The binder covers a surface made of an exposed β-strand, the loops beside it and part of a helix, where methionine, phenylalanine, valine and leucine side chains lie among a few polar groups. This surface belongs to a TonB C-terminal domain-containing protein from Sediminicola sp. YIK13, and the binder is a 66-residue minibinder. All structures and outcomes described here come from modelling and, however plausible, remain untested by experiment.

The target sequence is: MKFKYLLLYTTMAAIFLLASCKEKKNDEKSNDQVELKREFSNKNMVPLIENCESDPTLSCLQNTISDIILEEAKKRKVSLINDTLQVEILVKYDGSTSILKNKTSNPLLEKISYDALSSLPEIEPAYTDFQNSYVNMSFSWFIIIQNDVLTNRIKE

The starting binder sequence is: SEVFIIEFRKKDLDKKNEAVPPPGEERIVEVGGDIYLPERLPDDDDDDDYVRVRWIKLKSKDDDDN

The first strand of the binder pairs with the target strand, with backbone hydrogen bonds from binder Ile5 to target Ser138 and from binder Glu7 to target Asn136. Binder Phe4, Ile6 and Phe8 lie along the neighbouring surface, while a loop and two other strands gather around target Phe130. Each mutant is compared with its parent, the best design so far, which is initially the starting binder.

The binder bearing F4L/F8S is predicted to underperform the parent by a wide margin. In the parent, Phe4 rests against target Met45, Leu58 and Met137, and Phe8 against target Gln131 and Val135. The mutant cannot be placed reliably on the target. Leucine is smaller than phenylalanine and serine is both small and polar, so lost nonpolar surface is a likely cause, at either position or both.

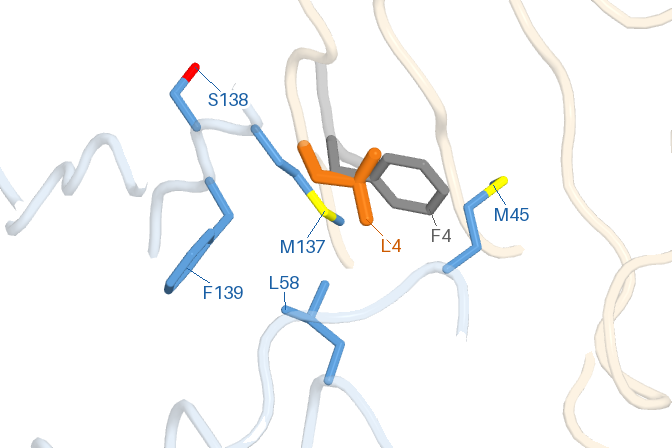
F4L near target Met45, Leu58 and Met137, with the old side chain in gray, the new one in orange and target residues in blue. Dashes in these pictures mark polar contacts in a single prediction; the text goes by what most predictions agree on, which may be fewer bonds.

Regarding the target, the I6F/A19L variant is expected to be a far worse binder than the parent. Binder Ile6 ordinarily lies against target Met45 and Val135, and Ala19, in the loop, against target Phe130. Both replacements are hydrophobic but bulkier, and may crowd sites that are already filled, although the modelled complex is too uncertain to show this.

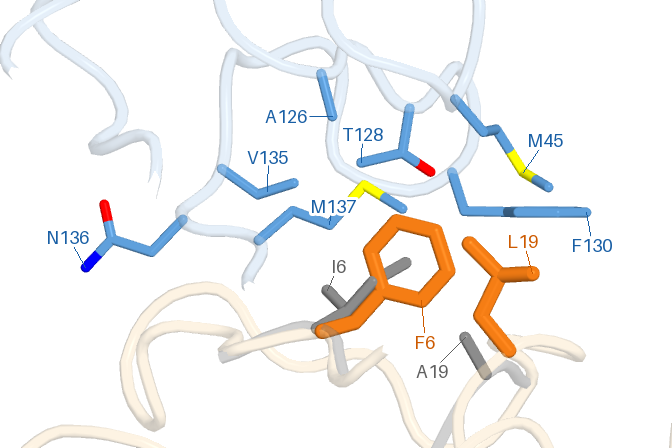
I6F and A19L with target Met45, Phe130, Val135 and Met137.

The predicted affinity of the E18D/V29A/V31L variant, set against the parent, comes out far behind. All three original residues touch target Phe130. The shorter Asp18 and Ala29 make no lasting contact with the target, and Leu31, in the second strand, retains only target Met45. Binder Glu2 also loses target Leu58. Uncovering the Phe130 ring probably accounts for much of the decline.

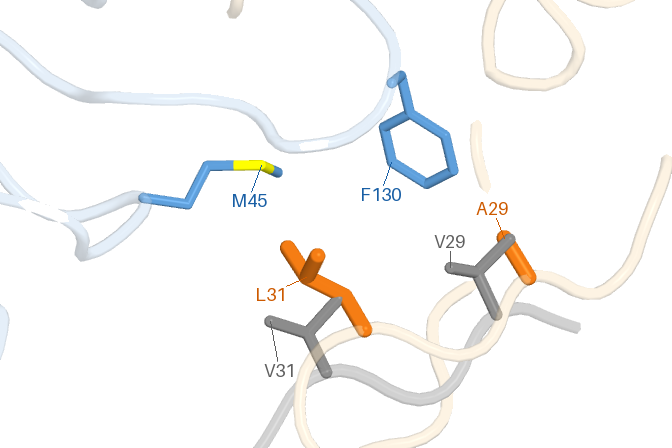
V31L and V29A with target Met45 and Phe130.

The binder bearing N17F/E18I falls well short of the parent in the prediction. Loop residue Asn17 gives up its hydrogen bond to target Gln131, and the phenylalanine in its place leans on target Phe130, which Ile18 only grazes where Glu18 lay against it. Binder Asp12 gains a backbone hydrogen bond to Gln131. The new contacts apparently do not make up for the old, even though nonpolar side chains might seem natural partners for an aromatic ring.

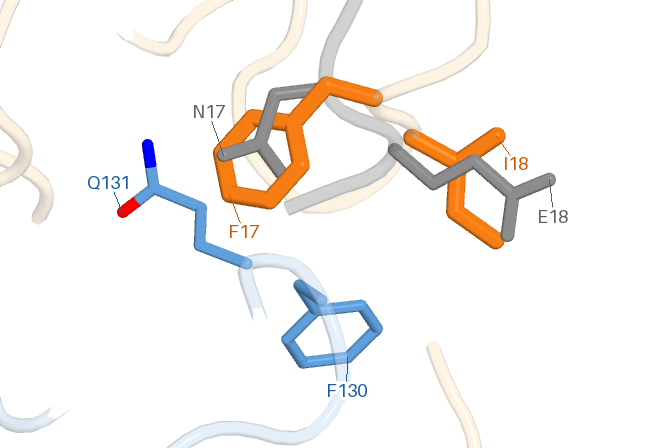
N17F and E18I with target Phe130 and Gln131.

The E2K/I6G variant is modelled as a much worse binder than the parent. Lysine reverses the charge at binder position 2, where glutamate lies against target Leu58. Glycine removes the side chain that meets target Met45 and Val135, and is also a poor strand former. No dependable binding mode emerges, so the two effects cannot be separated.

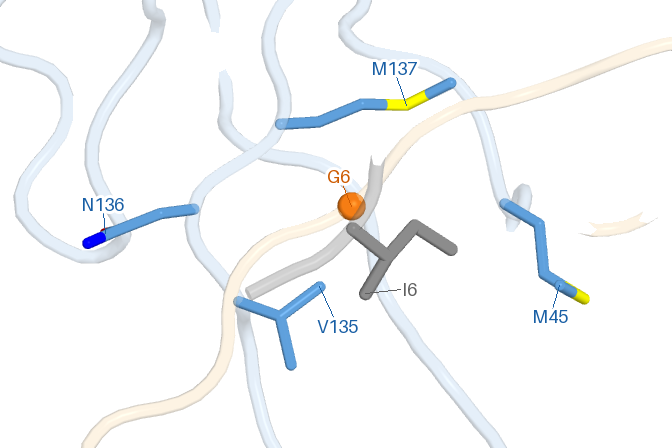
I6G with target Met45, Val135, Asn136 and Met137.

For D12E/W55M, the computed affinity comes out far behind that of the parent, and the position of the binder becomes uncertain. Loop residue Asp12 only brushes target Gln131, whereas Trp55, in the fourth strand, spans target Met45 and Phe130. A flexible methionine is unlikely to cover the same area as a broad indole ring, which makes W55M the stronger suspect without establishing it as the cause.

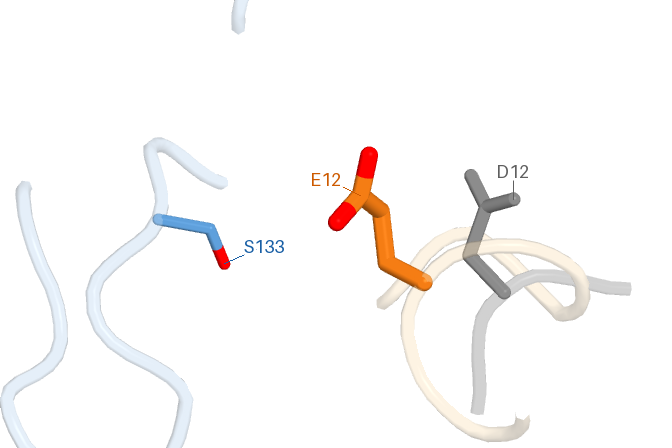
D12E with target Ser133.

The binder bearing V3K/I5E/A19L is predicted to perform far below the parent, and no credible complex is found. In the parent, Val3 is at the fringe of target Phe139, Ile5 pairs with target Ser138, and Ala19 touches target Phe130. Exchanging two β-branched residues for charged ones may weaken the pairing strand, while leucine again adds bulk in the loop.

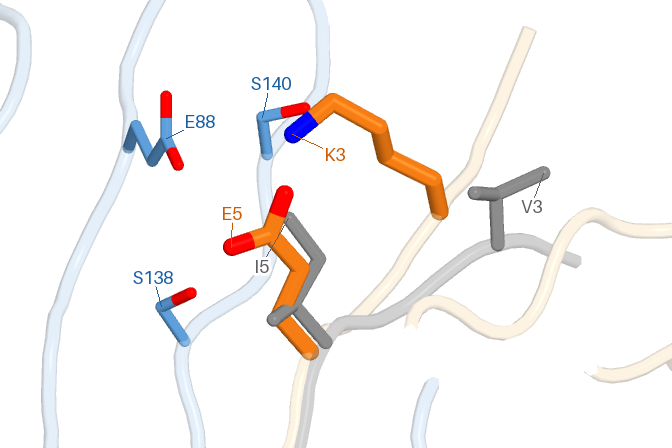
I5E and V3K with target Glu88, Ser138 and Ser140.

Regarding the target, the I5T/N17S variant is expected to be a worse binder than the parent. Threonine, which is β-branched like isoleucine, preserves the backbone hydrogen bond to target Ser138. Ser17, however, makes only glancing contact with target Phe130 and Gln131, and the hydrogen bond that Asn17 made to Gln131 is gone. That loss is the visible difference, though a more polar residue at position 5 may also contribute.

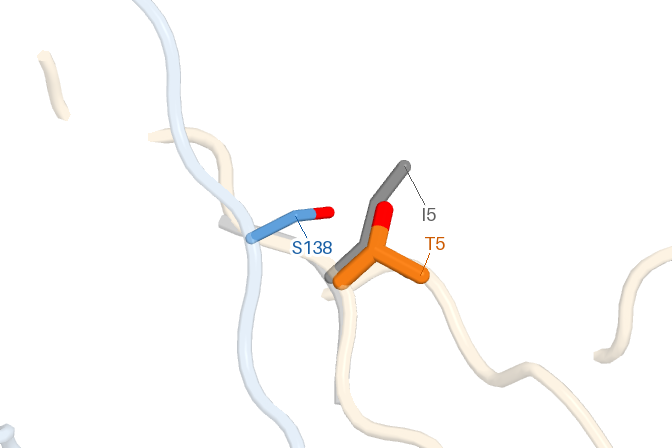
I5T with target Ser138.

The modelled affinity of F4Y/I5M/A19M comes out far behind the parent's. Tyrosine brings a hydroxyl to the nonpolar site that binder Phe4 occupies among target Met45, Leu58 and Met137. Methionine replaces both Ile5, opposite target Ser138, and the small Ala19 beside target Phe130. Any of these could disturb the fit, and the mutant has no trustworthy placement from which to judge.

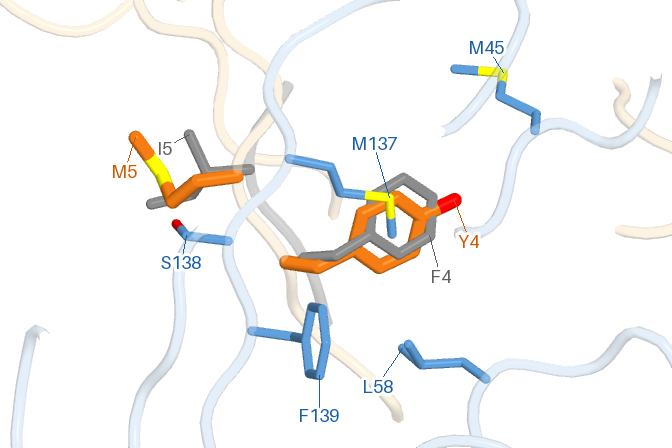
F4Y and I5M with target Met45, Leu58, Met137 and Ser138.

The binder bearing I6V/F8L/Y50F underperforms the parent severely in the model, and its position on the target is unresolved. Valine trims a methyl group from the side chain facing target Met45 and Val135, and leucine removes the ring that meets target Gln131 and Val135. Binder Tyr50, which only skims target Asn136, loses its hydroxyl. Substitutions that each look conservative can thus be costly in combination.

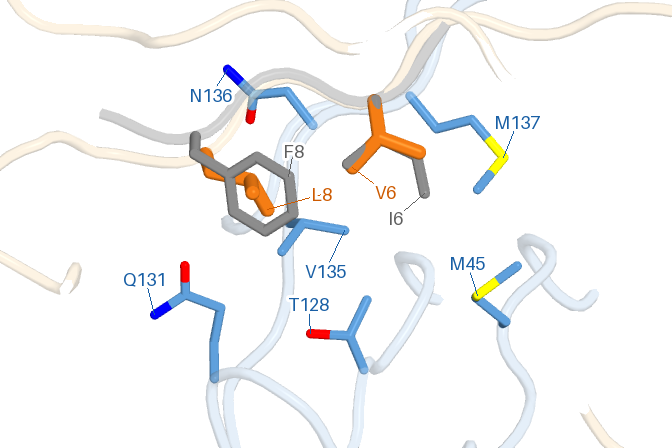
I6V and F8L with target Met45, Gln131, Val135 and Met137.

The I5V/Y50R/W55Y variant is predicted to be a far worse binder than the parent. Valine should still suit the strand opposite target Ser138, but arginine adds a charge near target Asn136, and tyrosine offers target Met45 and Phe130 a smaller ring than Trp55 does. As in the earlier mutant lacking this tryptophan, no reliable complex forms, although both mutants carry other changes.

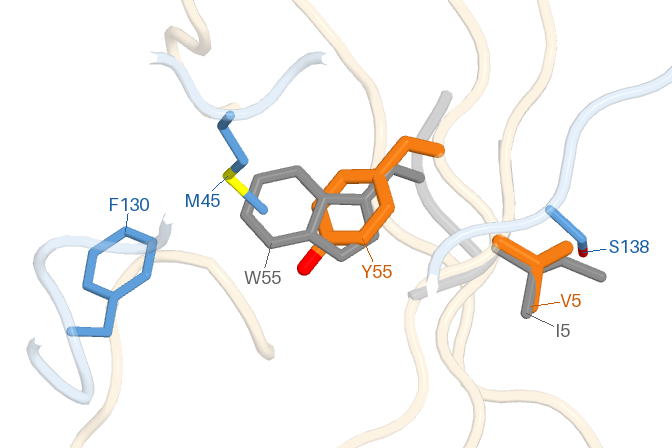
I5V and W55Y with target Met45, Phe130 and Ser138.

Set against the parent, the predicted affinity of I5T/V31A comes out far behind. Thr5 again maintains the backbone bond to target Ser138. Where binder Val31 bridges target Met45 and Phe130, alanine scarcely reaches Met45 and misses Phe130, and binder Glu18 also leaves that ring. The decline is greater than with I5T/N17S, which suggests that the packing of Val31 matters.

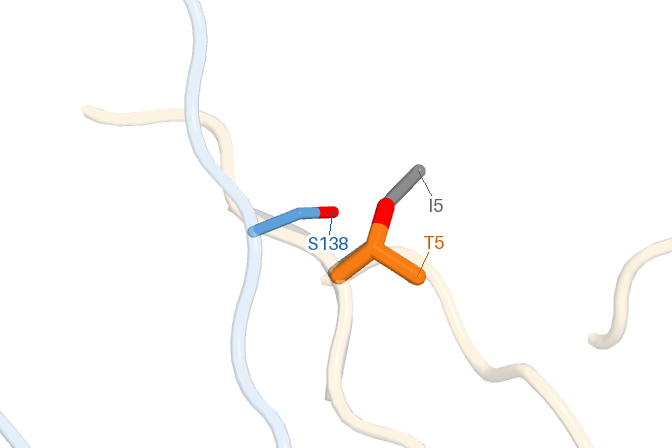
I5T with target Ser138.

The binder bearing K15P/I35V is predicted to outperform the parent. Neither position 15, in the loop, nor position 35, in the third strand, makes lasting contact with the target before or after mutation, so the contacts do not explain the gain. Proline may restrain the loop that approaches target Gln131, but this is conjecture. Both mutations are carried forward in the new parent.

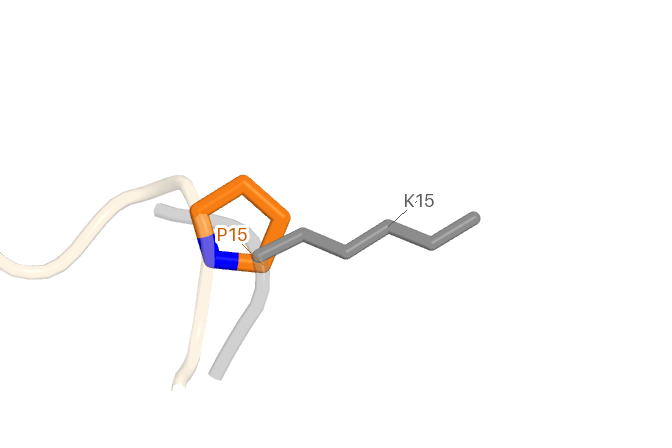
K15P, with no target residue near enough to be drawn.

Regarding the target, the D12H/V29K variant is expected to be a much worse binder than this parent. His12 stays at the margin of target Gln131, as aspartate does, but Lys29 abandons the contact that valine makes with target Phe130. The binder shifts, and its Asn17 loses the hydrogen bond to Gln131. A long, charged side chain seems a poor substitute for a compact nonpolar one beside the ring.

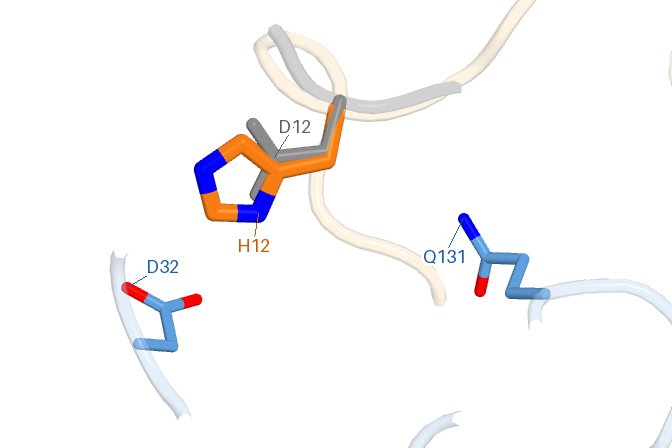
D12H with target Asp32 and Gln131, the old binder being superimposed on the new pose.

The computed affinity of the I5Y/L13Y variant comes out far behind the parent's. Tyr5 retains the backbone bond to target Ser138, and Tyr13 presses against target Gln131, which leucine only grazes. The binder moves, bringing its Phe8 onto target Thr128 and Phe130, and its Asn17 onto Phe130. In exchange, Phe4 leaves target Leu58, Glu18 leaves Phe130, and Asn17 no longer bonds to Gln131. The added bulk appears to displace the binder from a better arrangement.

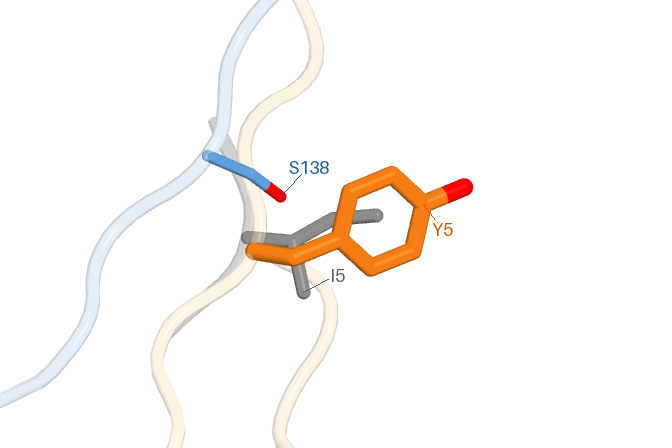
I5Y with target Ser138.

The binder bearing F8Y/R9Y outperforms the parent in the prediction. Tyr8 keeps an aromatic ring against target Gln131 and Val135, while position 9 has no persistent target contact as either arginine or tyrosine. In the adjoining loop, binder Asp12 gains a backbone hydrogen bond to Gln131 and Asp14 settles against the same residue. A hydroxyl plausibly suits this partly polar site and the loop may be better seated, but neither mutation can be credited alone. Both pass into the new parent.

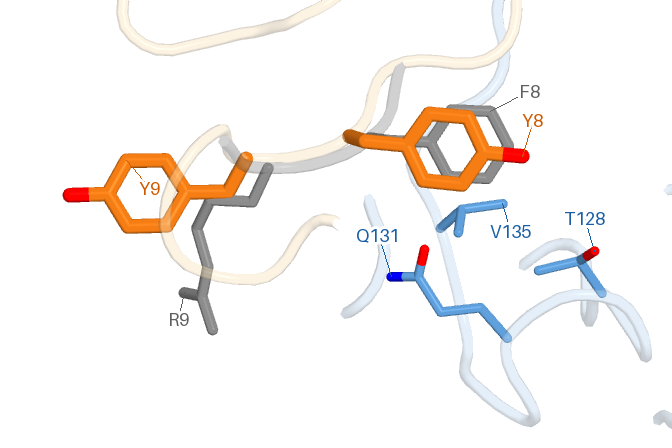
F8Y and R9Y with target Thr128, Gln131 and Val135, the old binder being superimposed on the new pose.

The E2P/Y8M variant is modelled as a far worse binder than the parent. Pro2 hardly reaches target Leu58, against which glutamate rests, and Met8 keeps target Gln131 but loses Val135. Binder Asp12 and Asp14 both lose their backbone hydrogen bonds to Gln131, and Asp14 no longer lies against it. This is consistent with a ring at position 8 supporting the loop, although the proline may share responsibility.

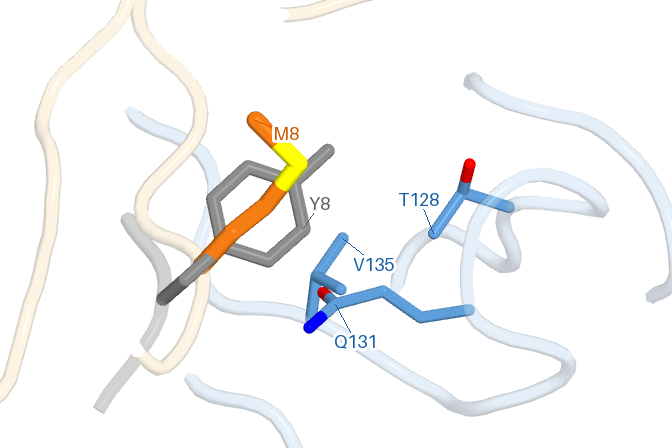
Y8M with target Thr128, Gln131 and Val135.

The predicted affinity of the E7Q/P38V/D45P variant, set against the parent, comes out ahead. Gln7 reproduces the backbone pairing, additional hydrogen bond and packing that glutamate has with target Asn136. Binder positions 38 and 45 remain without stable target contacts, so the interface offers no clear explanation. Removing negative charge may help, as may replacing a proline in the third strand with strand-favoring valine. All three mutations are retained in the parent.

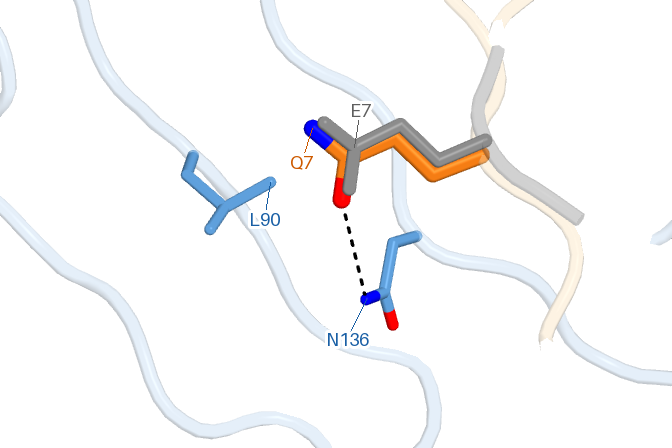
E7Q with target Leu90 and Asn136.

The binder bearing I6V/Y9H is predicted to perform like the parent, which is therefore kept. Ile6 here touches target Met45, Val135 and Met137, whereas valine reaches only Val135, and His9 stays clear of the target as tyrosine does. The smaller side chain at position 6 seems tolerable in this background, hinting that the earlier decline of I6V/F8L/Y50F owes more to its other mutations.

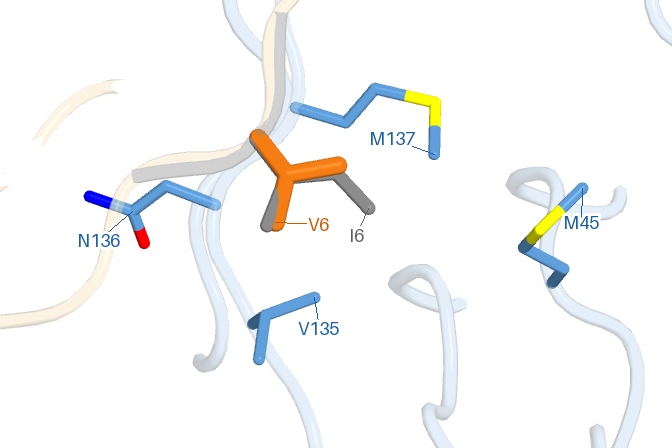
I6V with target Met45, Val135, Asn136 and Met137.

The best design overall carries E7Q/F8Y/R9Y/K15P/I35V/P38V/D45P. It is predicted to bind far better than the starting binder, and its interface is modelled with confidence.

Its sequence is: SEVFIIQYYKKDLDPKNEAVPPPGEERIVEVGGDVYLVERLPDDPDDDDYVRVRWIKLKSKDDDDN

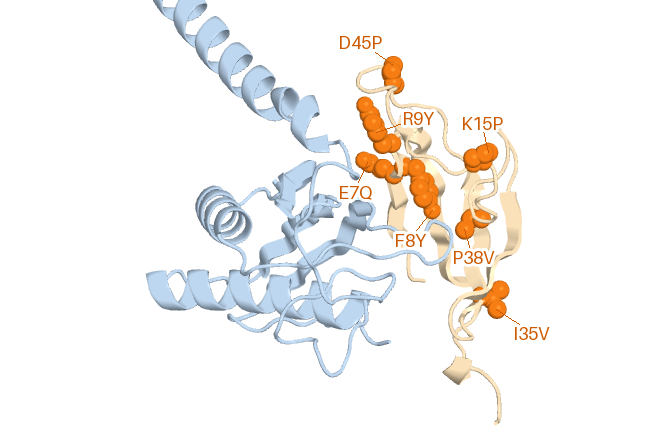
The final complex, with the target in pale blue, the binder in pale orange and the side chains that differ from the start as orange spheres.

The predictions favor a binder that pairs a strand with target Asn136 and Ser138 and covers the nonpolar surface alongside. On that strand they favor phenylalanine at position 4 for target Met45, Leu58 and Met137, isoleucine at 5, isoleucine or possibly valine at 6, and glutamine at 7. Position 8 appears to need an aromatic ring against target Gln131 and Val135, with tyrosine in the best design. Target Phe130 is best enclosed by binder Glu18, a small Ala19, compact valines at 29 and 31, and the broad Trp55, the last two also covering target Met45.

The favored polar contacts centre on target Gln131, which forms hydrogen bonds with binder Asn17 and through backbone interactions with binder Asp12 and Asp14. At the periphery of the final model, binder Tyr36 lies against target Met45, and binder Lys57 forms a salt bridge with target Glu156. Binder Glu2 touches target Leu58 but sits near the like charge of Glu156.

Because the mutations come in groups, these preferences are inferences. The predictions weigh against shrinking the aromatic residues, uncovering target Phe130, giving up the Asn17 hydrogen bond, and adding bulk or charge where small or nonpolar side chains already fit. They favor preserving the existing contacts while varying residues at the edge of the interface or away from it.